Designing a minibinder against ZapA

The target is cell division protein ZapA from an Oscillospiraceae bacterium: MKQKYTITISDVQMNVVAEESPETVEALVGMVDRKMKEILGPGSRCSKTEAALLCALDYCSERIKTQRKLKSVEGKLDIAENTVDELEFENANLRREIEELKMMIAK

The starting binder has 63 residues: MKTISELGKELFAKAEDRDDAKEAVREVIEEFKKEDMDDPEILKQAIAIVFYEMGVDVEPEED

Predicted structure:
């Protein structure tokens, strides 16, 4: 369900519509406000609009970094699963060989 | 007018092609101005893009 919110970020007030709960929206606004304050800190020559777009880039970079990490972990998992399959197959073969050798010795 | 998702992708593509993220940001702002957007409108769009990158679908409304 979409709800209407009045939010304030870096002293800029705006009306937005979102499906998120009020608690989630408040938390997200706080996160964005803090990041913009870091960008607009002393020595910054950024306008509020520039800071907002830089903030978007920071979140985009984090999202892409996380996506790349996920792909890397998925690749490692796939390799590990293949290794387990190969070791299970080899284990089964070795057990068969041991049993055959045992039968040869018993004779 | 491009959607927030399209604007987010465009911003990232410009930043990826540049060593200076501030230059990419200024180019996007100039593109908004070419579409006859004023400064308050551009700021609201920028904030909407931020939420998009956080995975939240936020739609600005007129006052």

The site combines target helices, including a stretch from Lys48 to Ile64, with strands carrying Ile7, Ile9, Met14 and Val17. The binder meets it with three helices and a tail. Every structure and outcome here is a computer prediction, with nothing measured. Each variant is built on, and compared with, the baseline, the best design so far.

1. What does p.Glu53Thr/p.Glu61Leu do? Binder Glu53 forms a salt bridge with target Arg63, and tail residue Glu61 forms one with target Lys4. The variant is a better predicted binder and becomes the baseline. Thr53 keeps the contacts with target Ala56, Tyr59 and Cys60, while Leu61 lies along target Lys4 and Asn15 through Val17. Both bridges appear dispensable, though neither swap can be credited alone.

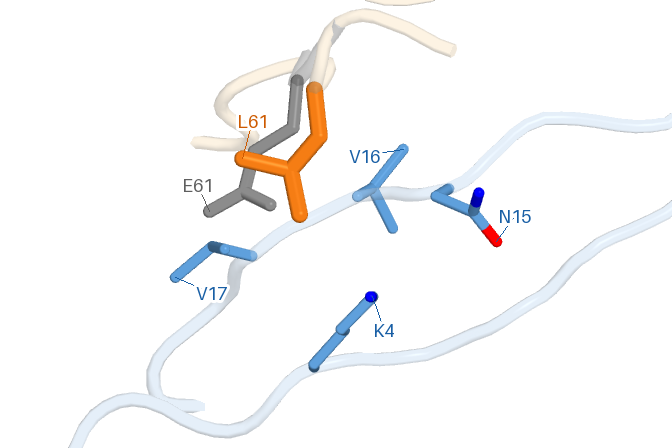
The p.Glu61Leu swap beside target Lys4 and Asn15 through Val17, with the old side chain gray, the new one orange and the target blue. Each close-up shows one of several predicted models, with close polar atoms joined by dashes; some don't hold up in repeat predictions, and the text doesn't count them.

2. How does p.Ala46Val fare? In the binder's third helix, Ala46 touches target Leu53. The calculation favors the swap, and it is carried forward. Val46 also reaches target Thr49 and Ala52, so its extra methyl groups probably fill spare room between the helices.

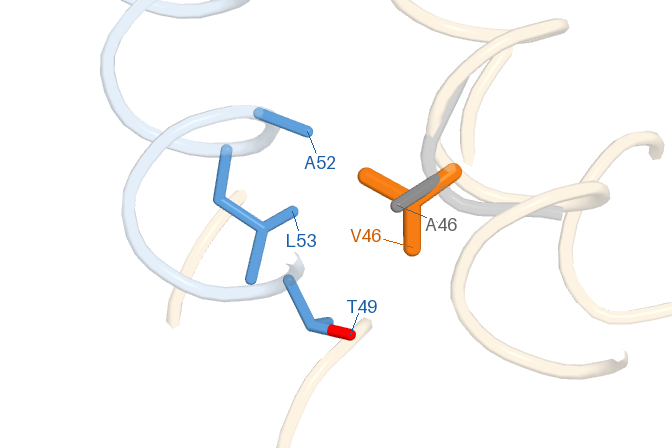
The p.Ala46Val swap with target Thr49, Ala52 and Leu53.

3. What about p.Phe12Ile, in the first helix? Binder Phe12 rests on target Ala56 and Cys60, with a backbone hydrogen bond to Arg63. This is a far poorer predicted binder. Ile12 only grazes target Arg63, suggesting that a shorter, branched side chain cannot cover the ring's patch.

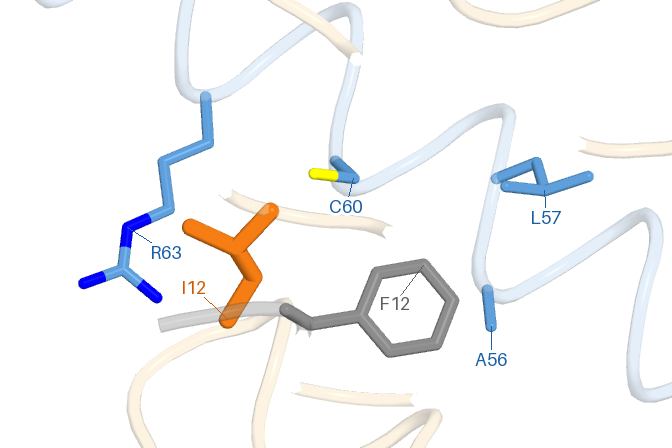
The p.Phe12Ile swap with target Ala56, Leu57, Cys60 and Arg63.

4. What happens with p.Val25Glu? Val25, in the binder's second helix, sits against target Leu53. The calculation strongly disfavors the change. Glu25 meets target Leu57 instead, and binder residues 12 and 16 lose their hydrogen bonds to the target. A charge probably suits this leucine surface badly.

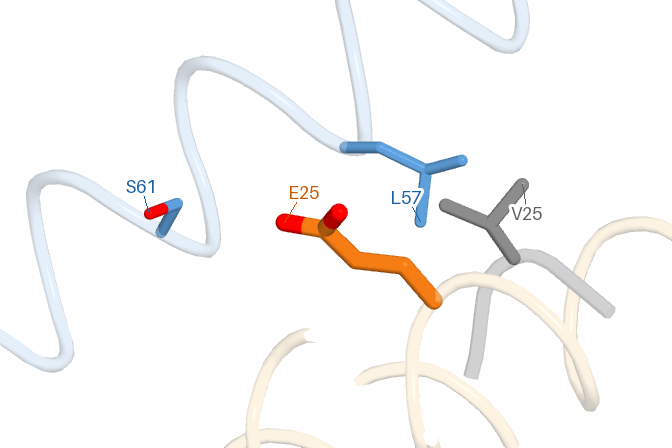
The p.Val25Glu swap near target Leu57 and Ser61, with the old binder overlaid on the new pose.

5. Does p.Phe51Met/p.Glu59Asp make a difference? Binder Phe51 nestles among target Ile7, Ile9, Leu28 and Val29, while Glu59 pairs with target Lys2 and bonds to the Val17 backbone. Predicted binding is essentially unchanged, so the baseline stays. Asp59 keeps both interactions. Met51 holds only target Leu28 and Val29, but a flexible hydrophobic chain apparently suffices.

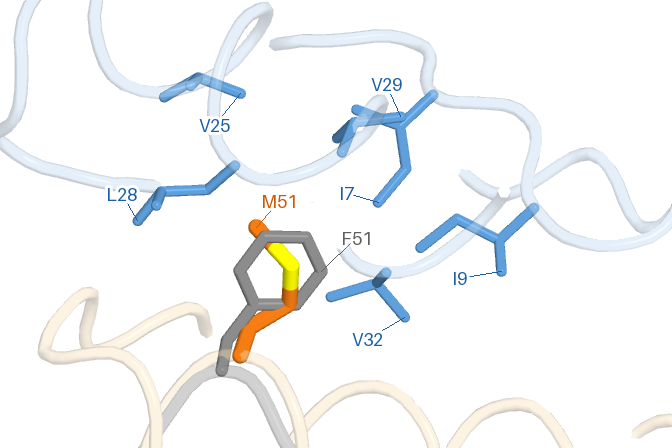
The p.Phe51Met swap among target Ile7, Ile9, Val25, Leu28, Val29 and Val32.

6. And p.Ala21Ile/p.Phe51Leu? Binder Ala21, in the second helix, touches target Cys60, and Phe51 occupies its hydrophobic pocket. The result is a much poorer predicted binder. Ile21 spreads across target Leu57, Cys60, Ser61 and Ile64, while binder Arg18 loses its contacts. Leu51 retains target Ile9 and Leu28. Crowding at 21, a poor fit at 51, or both could be responsible.

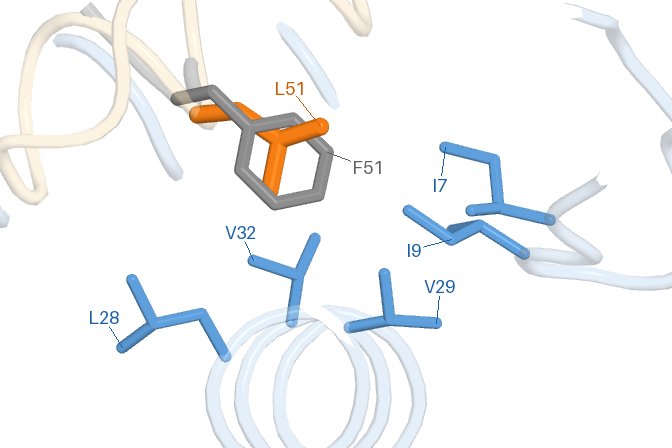
The p.Phe51Leu swap among target Ile7, Ile9, Leu28, Val29 and Val32.

7. What follows from p.Lys22Leu/p.Phe51Lys? Binder Lys22 leans on target Leu57, and Phe51 lies between the target's strand and helix. The pair is heavily disfavored by the calculation, which finds no reliable placement for the binder. Burying lysine in a greasy pocket is a plausible cause, though the swaps are not separated.

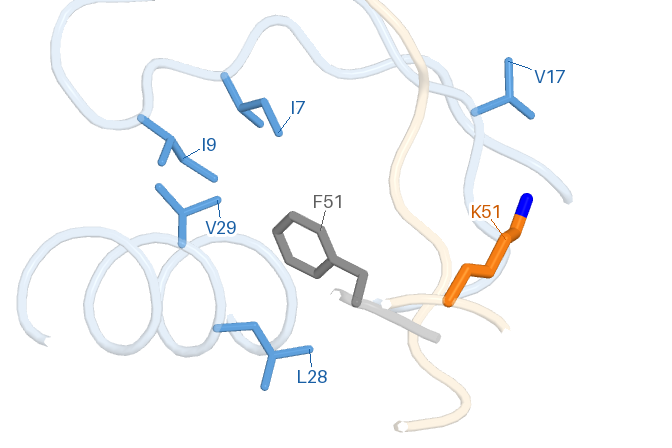
The p.Phe51Lys swap overlaid on the baseline pose, with target Ile7, Ile9, Val17, Leu28 and Val29.

8. How does the loop respond to p.Glu16Leu/p.Asp17Val? Binder Glu16 makes a backbone hydrogen bond to target Arg68, and Asp17 brushes target Ile64 and Arg68. This makes a poorer predicted binder. Leu16 moves to target Leu57 and Cys60, Val17 finds no lasting partner, and binder Arg18 loses its salt bridge. The acidic loop may help position the binder near the target's arginines.

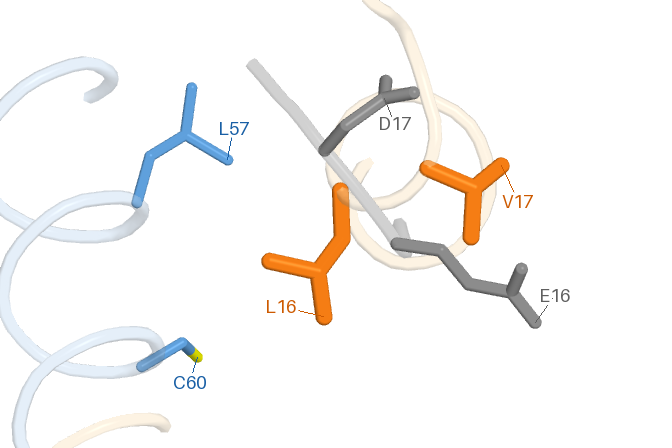
The p.Glu16Leu/p.Asp17Val swaps near target Leu57 and Cys60, with the old binder overlaid on the new pose.

9. Where does p.Ala21Leu/p.Phe51Gln lead? These binder positions face target Cys60 and the pocket around Ile9 and Leu28, respectively. The calculation disfavors the variant sharply, and its docking is too uncertain to read contacts from. Bulk at 21 or a polar amide at 51 could each be to blame.

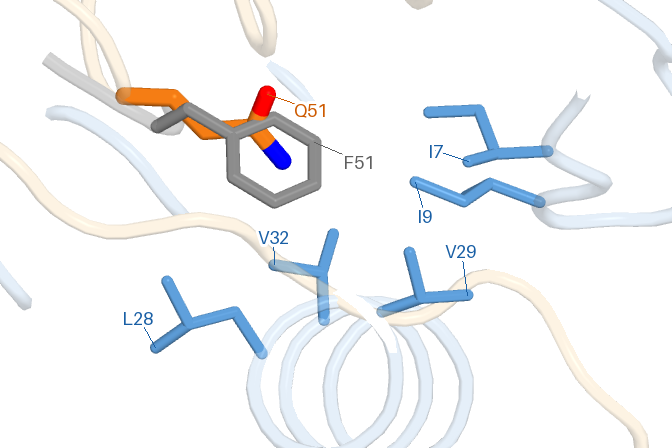
The p.Phe51Gln swap overlaid on the baseline pose, with target Ile7, Ile9, Leu28, Val29 and Val32.

10. What is the effect of p.Ala15Glu? In the binder's first loop, Ala15 skims target Cys60, Arg63 and Ile64. The variant is a far poorer predicted binder. Glu15 has no stable target contact, and binder Phe12 and Glu16 lose their hydrogen bonds to the target. Perhaps the loop needs a small residue here to sit close.

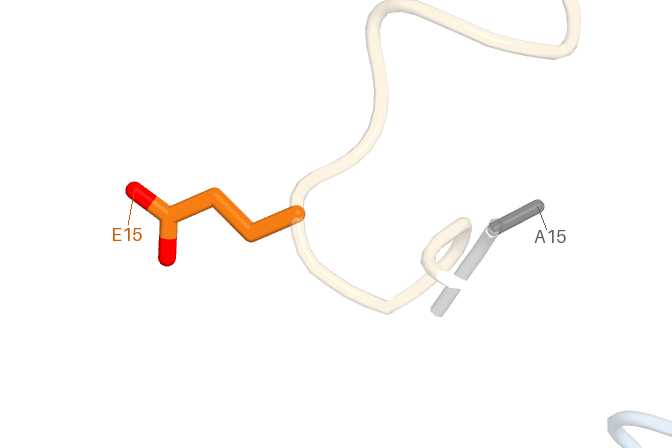
The p.Ala15Glu swap, with the old binder overlaid on the new pose and no target residue near enough to draw.

11. What comes of p.Met54Leu/p.Pro60Val? Binder Met54 contacts target Leu28, Met31, Val32 and Tyr59, while Pro60 lightly meets target Met14 through Val16. The calculation favors this pair, making it the new baseline. Leu54 keeps only target Met31 and Tyr59, Val60 settles against target Met14, and binder Glu59 loses its salt bridge. Valine may suit an extended tail better than proline, but the swaps come together.

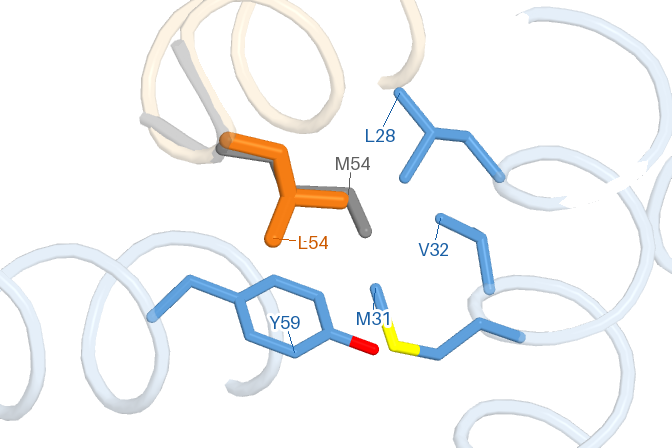
The p.Met54Leu swap with target Leu28, Met31, Val32 and Tyr59.

12. How about p.Lys44Tyr/p.Val60Pro? Binder Lys44, in the third helix, lies across target Val12 and Met14, and Val60 also touches that methionine. It is a poorer predicted binder. Tyr44 keeps only target Met14, and the restored proline just grazes target Asn15. That fits a preference for valine at 60, although tyrosine may contribute.

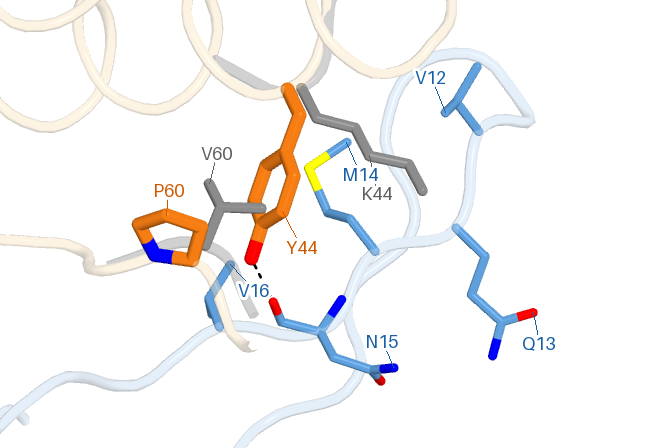
The p.Lys44Tyr/p.Val60Pro swaps along target Val12 through Val16.

13. What does p.Val50Ala/p.Val56Leu bring? Binder Val50 is enclosed by target Val32, Ala52, Cys55, Ala56 and Tyr59, while Val56 touches target Glu20 and Leu28. The calculation disfavors the combination. Leu56 adds target Val25, but Ala50 reaches only target Ala56, probably leaving a cavity.

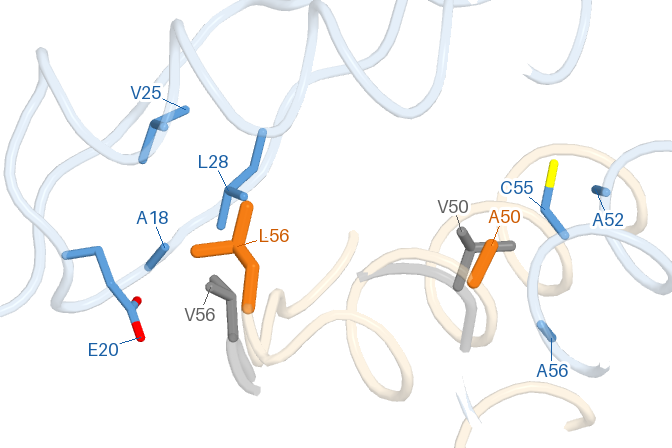
The p.Val50Ala/p.Val56Leu swaps with target Ala18, Glu20, Val25, Leu28, Ala52, Cys55 and Ala56.

14. Does p.Arg18Met change anything? At the start of the second helix, binder Arg18 touches target Leu57, forms a salt bridge with Asp58 and hydrogen-bonds to Ser61. The prediction comes out about level, and the baseline stands. Met18 merely rests on target Ser61, so those polar links seem to add little.

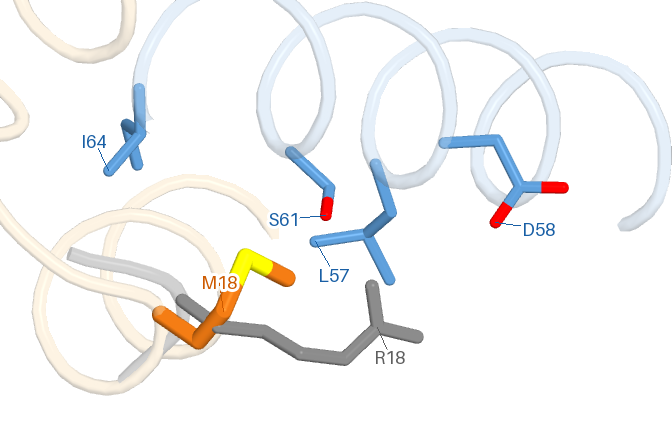
The p.Arg18Met swap with target Leu57, Asp58, Ser61 and Ile64.

15. And p.Ala13Gly/p.Val50Ala? Binder Ala13, in the first helix, only skirts target Arg63, while Val50 fills the hollow between target Val32 and Tyr59. The outcome is a poorer predicted binder. Gly13 stays peripheral, and Ala50 again keeps only target Ala56. Two setbacks sharing this swap point to position 50, though glycine could also loosen the helix.

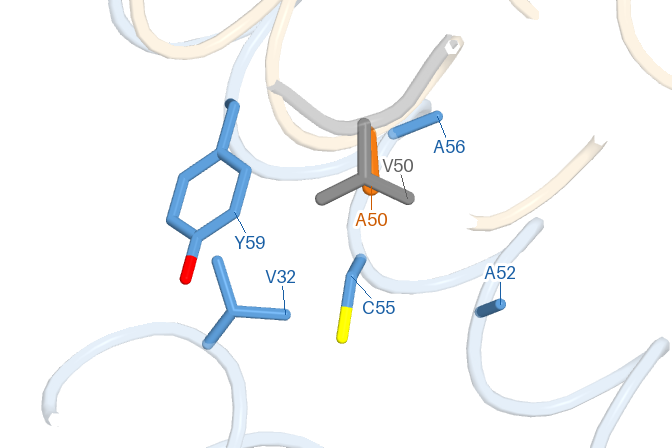
The p.Val50Ala swap with target Val32, Ala52, Cys55, Ala56 and Tyr59.

16. What happens under p.Glu16Leu/p.Ile49Tyr? Binder Glu16 bonds through its backbone to target Arg68, and Ile49, in the third helix, brushes target Ala56. The calculation strongly disfavors this variant. Leu16 now meets target Gln67, Tyr49 presses on target Ala56, and binder Phe12 loses its hold on that alanine. Tyrosine may displace the phenylalanine, but Leu16 also features in an earlier setback.

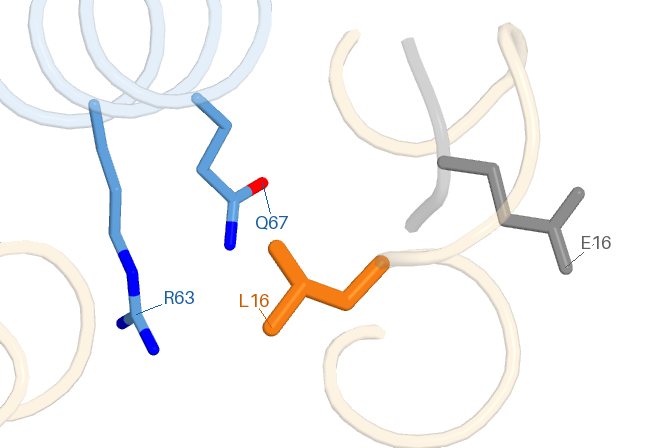
The p.Glu16Leu swap near target Arg63 and Gln67, with the old binder overlaid on the new pose.

17. How does p.Phe32Leu/p.Ile42Met turn out? Binder Phe32, in the second helix, rests on target Thr49, which Ile42 in the third only grazes. The calculation is indifferent, so neither swap is kept. Leu32 makes glancing contacts with target Thr49 and Leu53, Met42 makes no consistent ones, and binder Met37 lets go of the target. This edge appears forgiving.

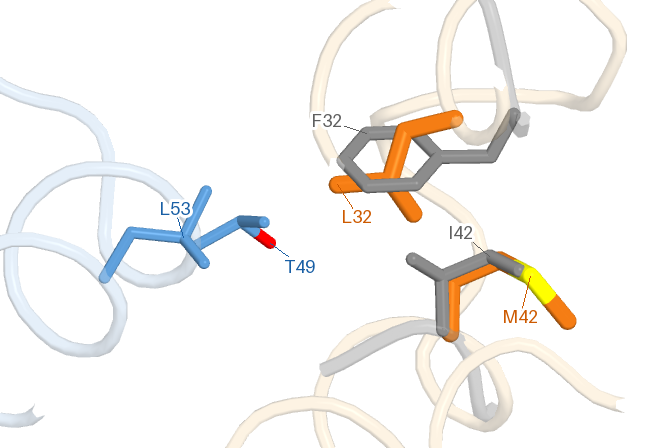
The p.Phe32Leu/p.Ile42Met swaps near target Thr49 and Leu53.

18. What does p.Val46Thr do? In the baseline, binder Val46 sits against target Ala52 and Leu53. The swap gives a much poorer predicted binder. Thr46 keeps both contacts and adds target Thr49, so contacts alone do not explain the drop. Threonine matches valine's shape, which suggests a cost for burying its hydroxyl.

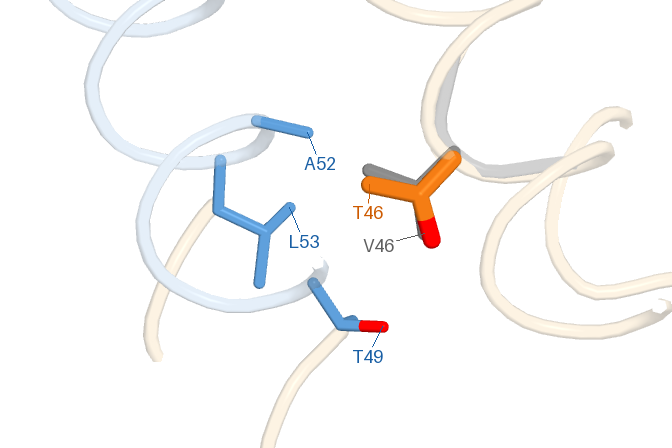
The p.Val46Thr swap with target Thr49, Ala52 and Leu53.

The best design is variant 11, a far better predicted binder than the start, with a confidently modelled interface. It carries p.Ala46Val/p.Glu53Thr/p.Met54Leu/p.Pro60Val/p.Glu61Leu: MKTISELGKELFAKAEDRDDAKEAVREVIEEFKKEDMDDPEILKQVIAIVFYTLGVDVEVLED

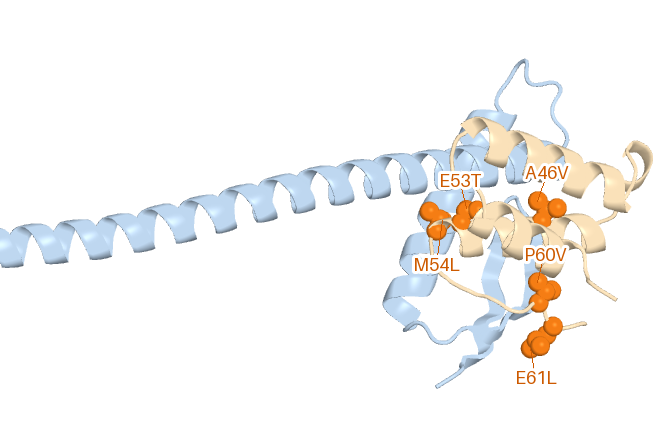
The final complex, with the target pale blue, the binder pale orange and the changed side chains as orange spheres.

For this target, the predictions favor a close-fitting hydrophobic core. On the binder, that means valine at 46 against target Ala52 and Leu53, valine at 50 beside target Cys55 and Tyr59, and phenylalanine, or possibly methionine, at 51 by target Leu28. Binder Phe12 and Val25 cover more of the target helix spanning Leu53 to Cys60. The tail is favored with Val60 and Leu61 along the target strand, alongside Thr53 and Leu54 in the third helix, although each of these arrived in a pair.

Salt bridges from binder positions 18, 53, 59 and 61 look expendable. The calculations argue against polar side chains at 25 and 46, glutamate at 15 and isoleucine at 12. With less certainty, since these swaps came in pairs, they also disfavor polar residues at 51, alanine at 50, leucine at 16 and added bulk at 21 or 49.